Interviewer: Which surface does this 93-residue minibinder cover on its target, the DUF3052 domain-containing protein from Mobiluncus? These are the sequences.

Target: MTTNDSAAKAQSQHKDLNDGLGFQPGEIVQEFYYDDDVDETLRDNIETLLGTQLVDEDYRDVSDGAIIWWRAEDGEVDDLADLLVDAAGNLDNGGLIWVLVPKAGAKNTVATQFVEEAAKTAGLRVLSSSHVSAQWLGIRLQSRGSNR

Starting binder: SERYERIAEKAEELAEEIEELLKNPEDEEAVEEANEKAHRAVRLLRRLRPRIIARGGPPRLPFAFGHPGKPRRRKVTPEDVEEFKELLEVVKQ

Co-folded model of the target and the binder:
Amino acid sequence: MTTNDSAAKAQSQHKDLNDGLGFQPGEIVQEFYYDDDVDETLRDNIETLLGTQLVDEDYRDVSDGAIIWWRAEDGEVDDLADLLVDAAGNLDNGGLIWVLVPKAGAKNTVATQFVEEAAKTAGLRVLSSSHVSAQWLGIRLQSRGSNR
Amino acid sequence: SERYERIAEKAEELAEEIEELLKNPEDEEAVEEANEKAHRAVRLLRRLRPRIIARGGPPRLPFAFGHPGKPRRRKVTPEDVEEFKELLEVVKQ
Repeated sequence: MTTNDSAAKAQSQHKDLNDGLGFQPGEIVQEFYYDDDVDETLRDNIETLLGTQLVDEDYRDVSDGAIIWWRAEDGEVDDLADLLVDAAGNLDNGGLIWVLVPKAGAKNTVATQFVEEAAKTAGLRVLSSSHVSAQWLGIRLQSRGSNR
Repeated sequence: SERYERIAEKAEELAEEIEELLKNPEDEEAVEEANEKAHRAVRLLRRLRPRIIARGGPPRLPFAFGHPGKPRRRKVTPEDVEEFKELLEVVKQ
């Protein structure tokens, strides 16, 4: 008797850099705090997967996910928590939020614990972390679902 | 809200620092520091957009400040600083 564990394998593959950060074609993903220090290759790969451009902070409709580029200079834990609340405010049920921080050792990095505390304050689940590019670490969060 | 006022206060400090740095346009280090501060100021302005819109400000931020999708670094100018200050006045109405 063999067990088909396709769901567990799909969850593991969503941790890989090659799975498009868990976003799917046709999804609307909102981007926060874009600037000239972002990884443009990573950004382009995400837009190619989605088949459309990322929407910016002015987007006021339902989104399926969000990406936040965060540097230490952008504020304290409570400031990130407020931004996470903004991102979650447009987000559909179970949508993913990726907080991208400069890698350890880089100027303006923050510890993973900084992001985890902000997520806890904002009421978001911390799912995983991964190196999403050579310069950026991603922390994957999930919004609370429709159980509200 | 107290949070918008705190963000606006940080943005005003940046605007003043940028203005002071630009008094020495021949100082390459001062200009580069002004540019770095301008990028941070634009990120703060994006956080203030709901207040700006609610108080009758422009529905979109001007393209002059490092617009997403066209990330070309350019030098901040005194005109950029005046535009930034005008938006902050809307926040403070």

Designer: A mostly acidic one. The binder's first helix meets the target's D79 and D82, its second reaches Y33, D35, E57, D58, E73, D74 and D86, and a loop touches Y34 and D36. All structures and shifts in binding here come from computation, not measurement.

Interviewer: With the starting binder as parent, what does R47V/R73H do?

Designer: Computed binding goes down sharply. In the parent, helix 2's R47 hydrogen-bonds to target Y33, rests against Y33 and L83, and forms a salt bridge with D86, while the loop's R73 pairs with target D36. Valine is short and uncharged, and histidine mostly neutral, so both bridges are probably lost. No reliable complex emerges to check.

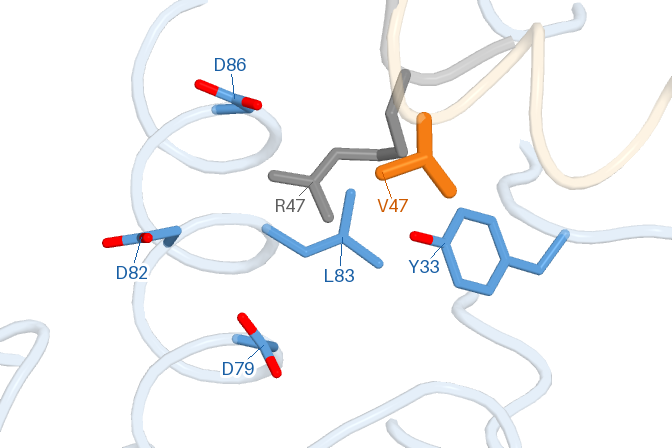
R47V near target Y33, L83 and D86, with the old side chain gray, the new one orange and target residues blue. Only one of the repeated predictions is pictured each time, with dashes for its possible hydrogen bonds; a bond that most other predictions lack is treated as absent in the text.

Interviewer: And R6N/R47V?

Designer: That is predicted to be strongly deleterious, again without a dependable placement. Asparagine cannot reproduce the salt bridge from helix 1's R6 to target D79. R47V is common to both designs, which casts suspicion on it, but it never appears alone.

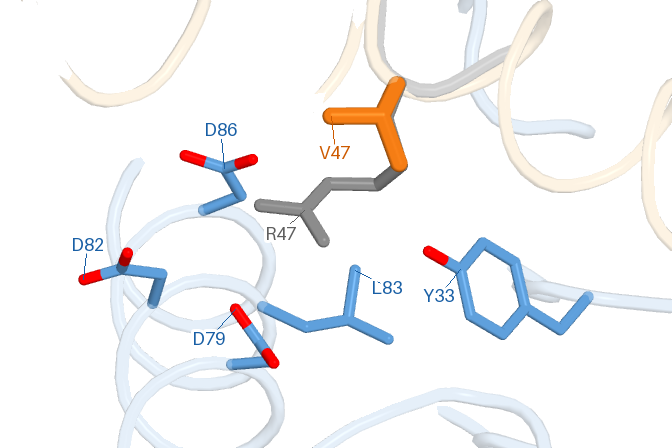
R47V laid onto the parent's pose, near target Y33, L83 and D86.

Interviewer: What about A15V?

Designer: It is predicted to improve binding, and this design becomes the parent. Neither side chain at this helix 1 position steadily touches the target. Elsewhere, binder R3 gains contact with target V85, and binder K10 with D79. The larger valine may subtly reposition the helix, though that is an inference.

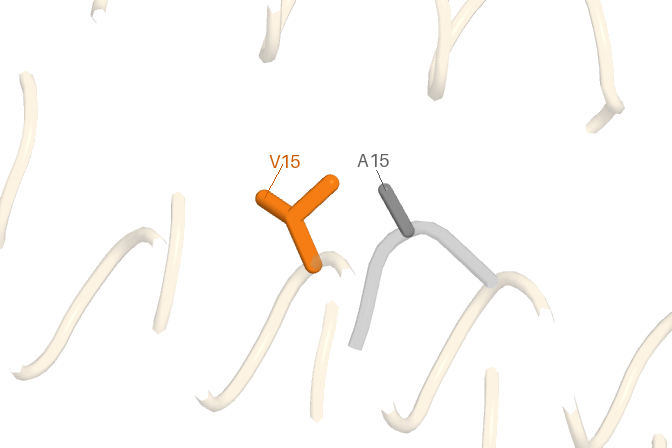
A15V, with no target residue close enough to be drawn.

Interviewer: How does R40K/R43E fare?

Designer: It is predicted to impair binding severely, leaving no credible bound structure. Both sit in helix 2. R40 lies against target E73 and hydrogen-bonds to its backbone. Binder R43 bridges to target D35, E73 and D74 while touching Y33 and R71. A glutamate among three carboxylates should be repelled, although the lysine's share is unknown.

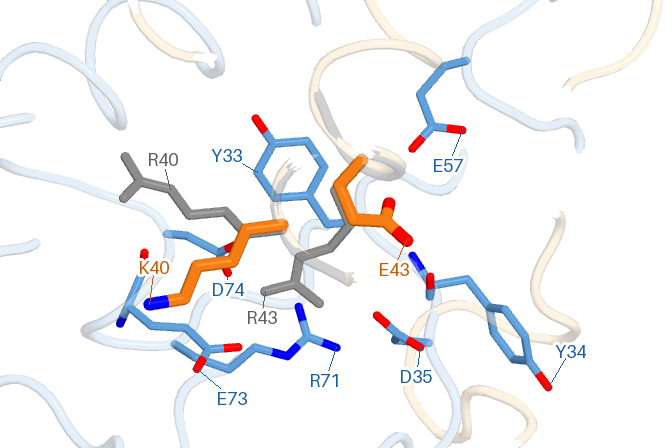
R40K/R43E laid onto the parent's pose, near target Y33, D35, R71, E73 and D74.

Interviewer: What happens with K10V/P68K?

Designer: Computed binding falls steeply, and the binder's position becomes uncertain. Valine lacks the charge and reach with which K10 pairs with target D79. Replacing P68, which touches target Y34, could also loosen the binder's loop. Either might be responsible.

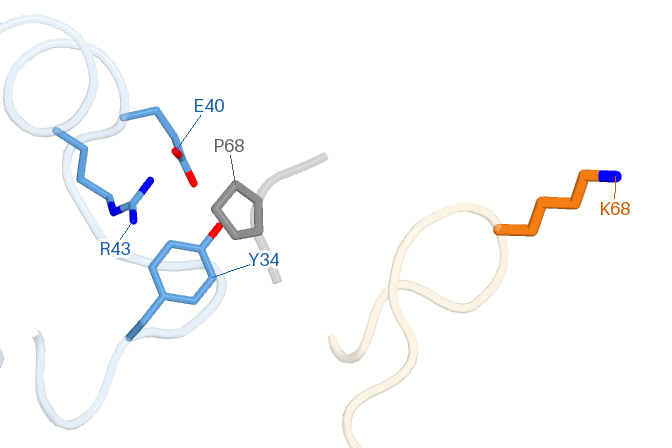
P68K laid onto the parent's pose, near the target's Y34, E40 and R43.

Interviewer: And R72Y, in that loop?

Designer: On its own it is predicted to be highly deleterious. R72 only grazes target D36, and the variant has no trustworthy pose, so contacts explain little. Perhaps its charge attracts the acidic surface from a distance, or tyrosine disturbs the loop.

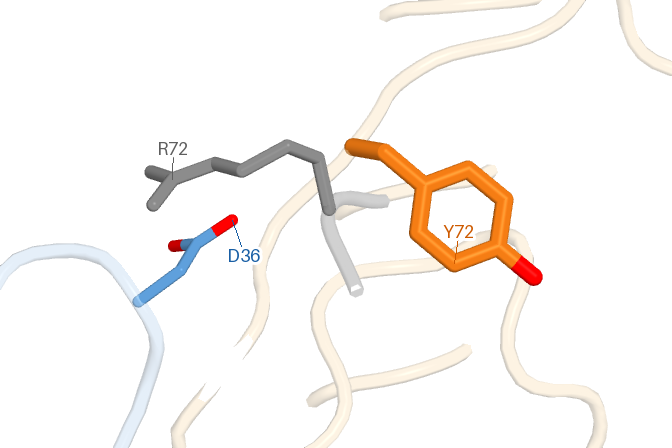
R72Y beside target D36.

Interviewer: What does R3A/R46L give?

Designer: Computed binding goes down. In this parent, R3 touches target V85 and pairs with D86, whereas alanine makes no lasting contact. In helix 2, leucine still lies against target E57 but loses R46's salt bridge to it and its hydrogen bond to the Y34 backbone. Binder P68 also leaves Y34. The lost polar contacts plausibly account for the decline.

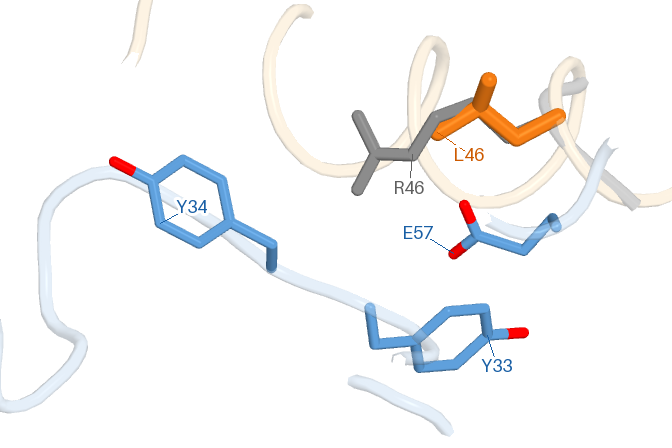
R46L near target Y33, Y34 and E57.

Interviewer: How about F65Y?

Designer: The change is predicted to be neutral, so the parent stays. The loop's phenylalanine rests on target D35, while tyrosine finds no steady partner, and binder R3 loses touch with V85. Those contacts seem to count for little here.

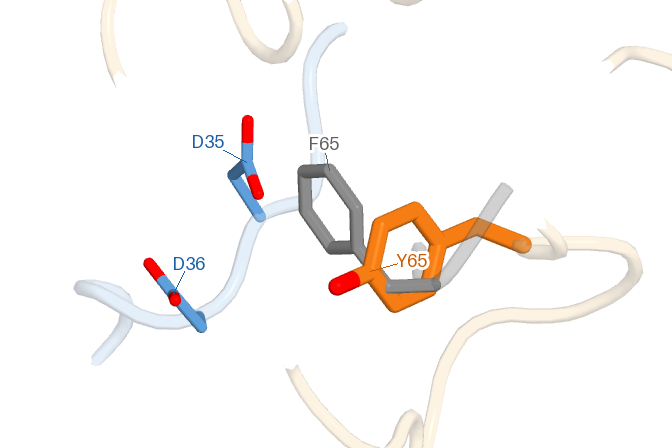
F65Y near target D35 and D36.

Interviewer: And R3E/R6E?

Designer: Together they are predicted to impair binding greatly, with no convincing complex. In the parent these arginines pair with target D86 and D82, respectively. Reversing both charges likely turns attraction into repulsion at the start of helix 1.

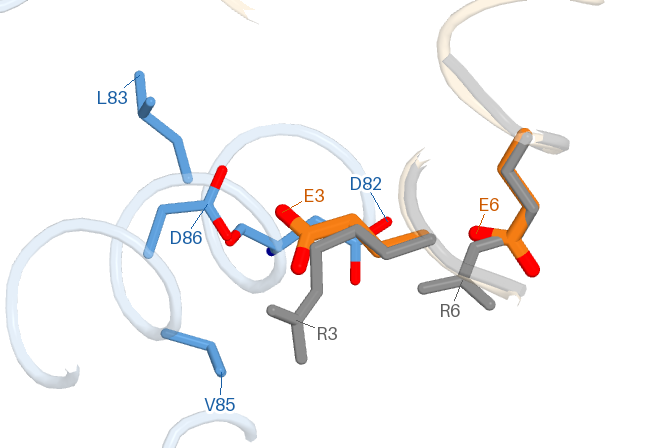
R3E/R6E laid onto the parent's pose, near target D82, V85 and D86.

Interviewer: What comes of R3Y/R49N?

Designer: The pair is predicted to be deleterious. Tyrosine lies against target D82 and D86 and hydrogen-bonds to D86. In helix 2, asparagine keeps R49's contact with target D58 and hydrogen-bonds to it. Each replaces a salt bridge, which suggests that neutral hydrogen bonds do not fully substitute for charge in at least one place.

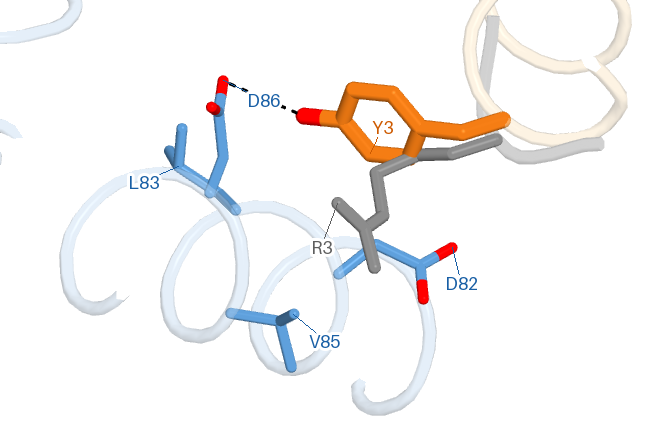
R3Y near target D82, V85 and D86.

Interviewer: What about K10E/L44Y?

Designer: Computed binding drops a long way, and no clear pose remains. Glutamate would face target D79 with the same charge, where K10 makes a salt bridge. Helix 2's L44 only brushes target Y33, and a bulkier tyrosine might crowd that spot. The two effects cannot be separated.

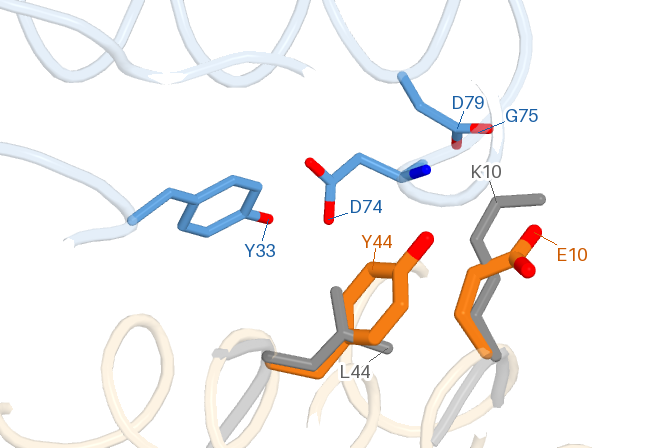
K10E/L44Y laid onto the parent's pose, near target Y33, D74 and D79.

Interviewer: And R40E/R43N?

Designer: This design is predicted to be strongly deleterious and cannot be placed reliably. It puts an acid beside target E73 and removes the positive charge that binder R43 shares among D35, E73 and D74. That acidic cluster would probably be left without its counter-charge.

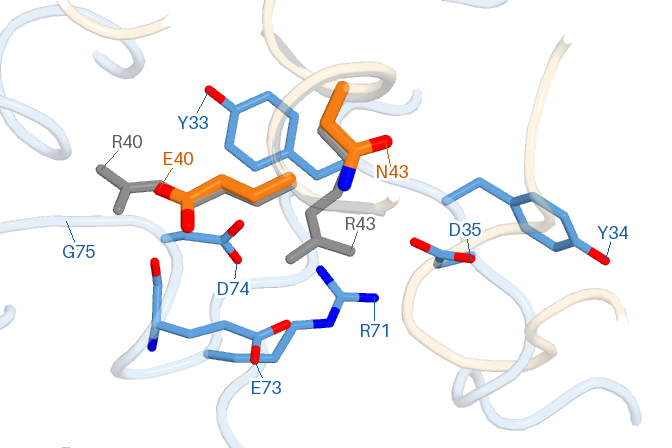
R40E/R43N laid onto the parent's pose, near target D35, E73 and D74.

Interviewer: How does K10R/R49Y compare?

Designer: It is predicted to impair binding heavily. Arginine keeps the salt bridge to target D79, though not lysine's close packing. Tyrosine still touches target D58 but cannot form a salt bridge. That lost pairing is a plausible cause, yet the contacts hardly explain so large a fall.

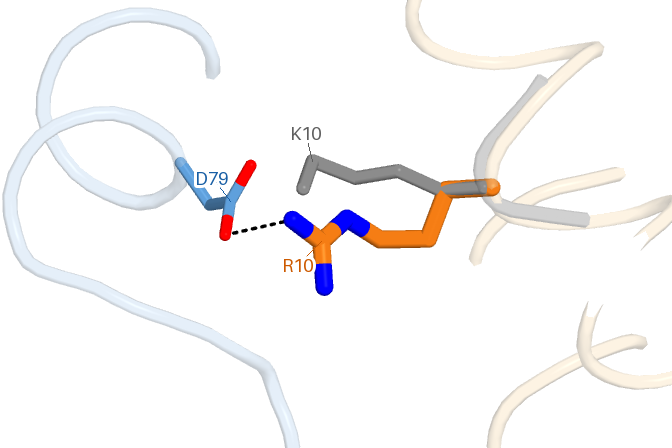
K10R beside target D79.

Interviewer: And R40E/R49A?

Designer: Computed binding goes far down, with no dependable structure. Glutamate again faces target E73, and alanine has no charge to offer D58. Every replacement of R49 so far accompanies a predicted loss, though always alongside another change.

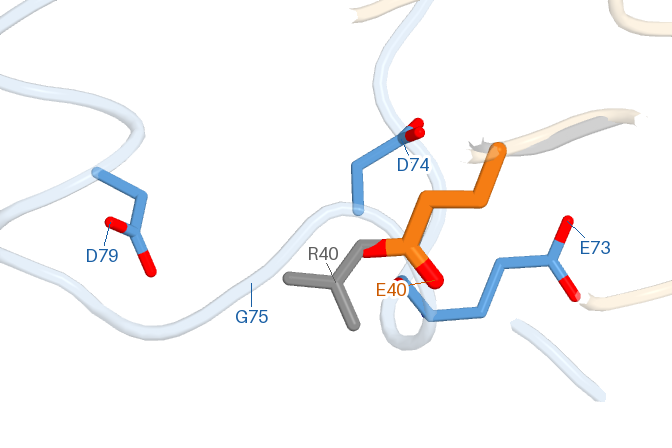
R40E laid onto the parent's pose, near target E73 and D74.

Interviewer: What does R40I/G66E do?

Designer: It is predicted to be beneficial, and both changes pass into the new parent. Isoleucine stays against target E73 without arginine's backbone hydrogen bond, so position 40 apparently needs no positive charge. In the loop, neither G66 nor E66 holds a target contact, and binder R3 slips off V85. The contacts do not explain the gain, and neither change can take the credit alone.

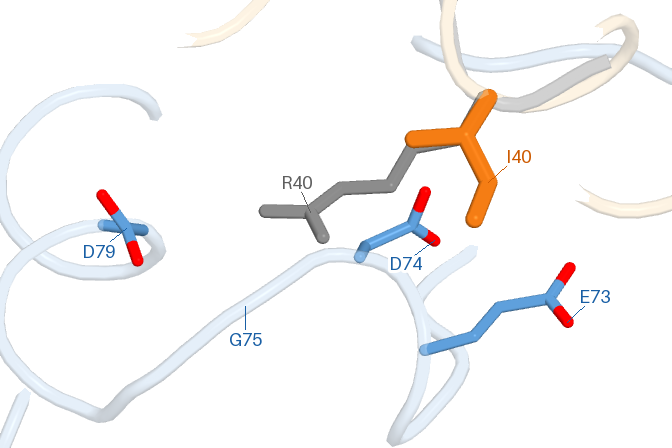
R40I near target E73 and D74.

Interviewer: How about I7N/H39N?

Designer: These are predicted to be severely deleterious, and the binding mode is unresolved. Helix 2's H39 lies against target D35 and hydrogen-bonds to it, an arrangement the smaller asparagine may not preserve. I7 has no steady target contact, but a polar replacement could unsettle the packing of helix 1.

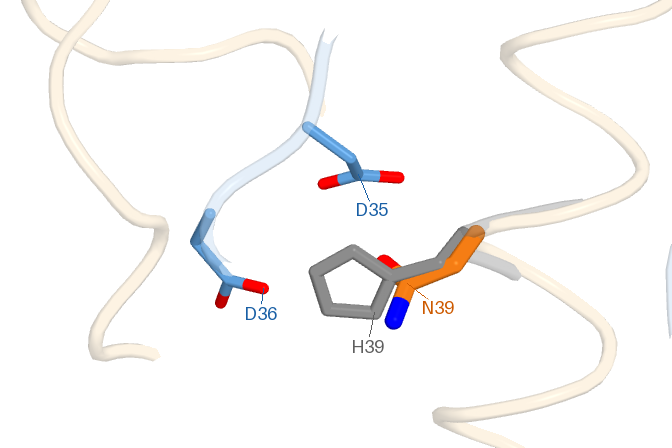
H39N laid onto the parent's pose, near target D35 and D36.

Interviewer: And I7L/L44K?

Designer: Computed binding goes up, making this the parent. L7 just reaches target Y33. K44 trades leucine's faint contact with Y33 for a hydrogen bond to the backbone of target D74, and binder R3 regains V85. A long, positive side chain plausibly suits this acidic neighborhood, though leucine at 7 may contribute too.

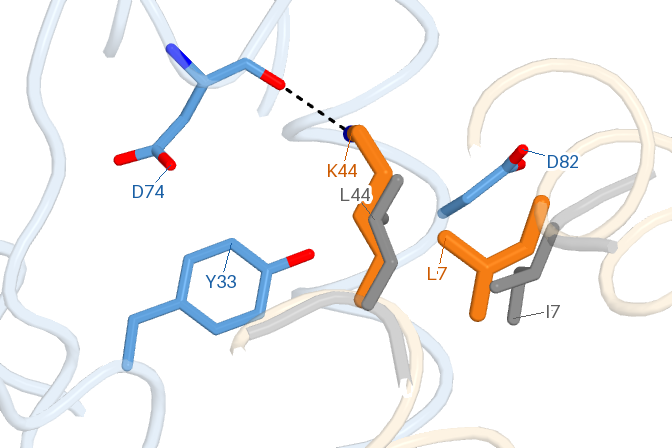
I7L/L44K near target Y33, D74 and D82.

Interviewer: What about R43K/R46K?

Designer: They are predicted to impair binding, despite keeping both charges. K43 retains the bridges to target D35 and D74 but loses the one to E73, along with the packing against R71. K46 still pairs with target E57 but loses the hydrogen bond to the Y34 backbone. New contacts from binder R47 to E57 and binder P50 to D58 do not compensate. Arginine's broad guanidinium group can probably serve more partners at once than lysine's amine.

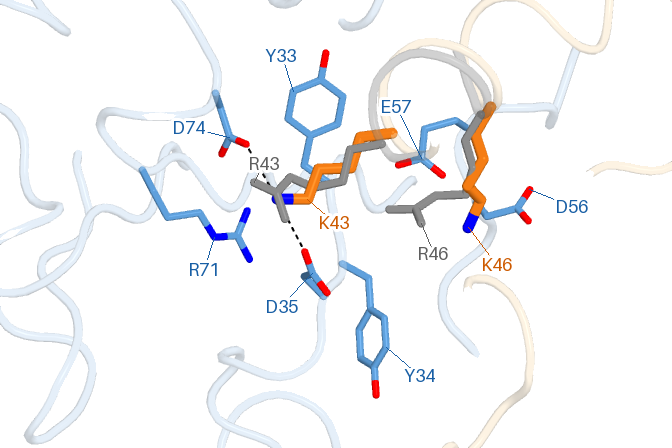
R43K/R46K near target Y33, Y34, D35, E57, R71 and D74.

Interviewer: Which design is best overall?

Designer: The one carrying I7L/A15V/R40I/L44K/G66E. Its predicted binding is far better than the starting binder's, and its interface is modelled with confidence.

Final binder: SERYERLAEKAEELVEEIEELLKNPEDEEAVEEANEKAHIAVRKLRRLRPRIIARGGPPRLPFAFEHPGKPRRRKVTPEDVEEFKELLEVVKQ

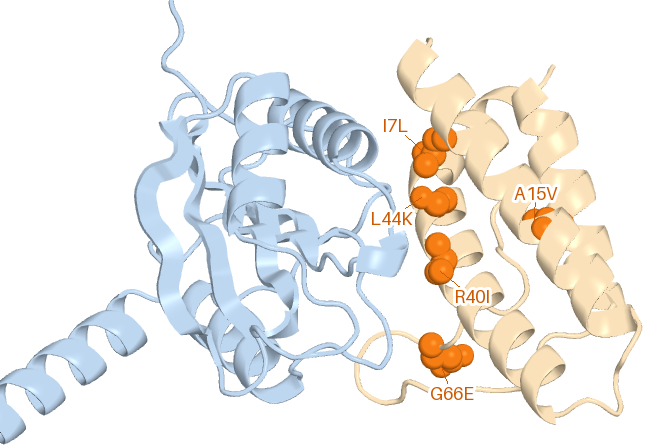
The whole final complex, with the target pale blue, the binder pale orange and side chains that differ from the start as orange spheres.

Interviewer: So what does this target want from a binder?

Designer: The predictions favor long, positive side chains matched to its carboxylates. On binder helix 1, that means R3, R6 and K10, facing target D86, D82 and D79. On helix 2, it means R43 among target D35, E73 and D74, R46 at E57 and the Y34 backbone, R47 at Y33, L83 and D86, and R49 at D58. Binder H39 adds a hydrogen bond to D35, and the loop is best left with R72 and R73 near D36.

The favored design also has isoleucine at 40 against target E73, lysine at 44 reaching the D74 backbone, and hydrophobic L7 and V15 in helix 1. Most changes come in pairs, so individual contributions remain uncertain. Still, the predictions argue against placing acids opposite the target's acids, trading salt bridges for neutral contacts, or assuming lysine can stand in for an arginine with several partners.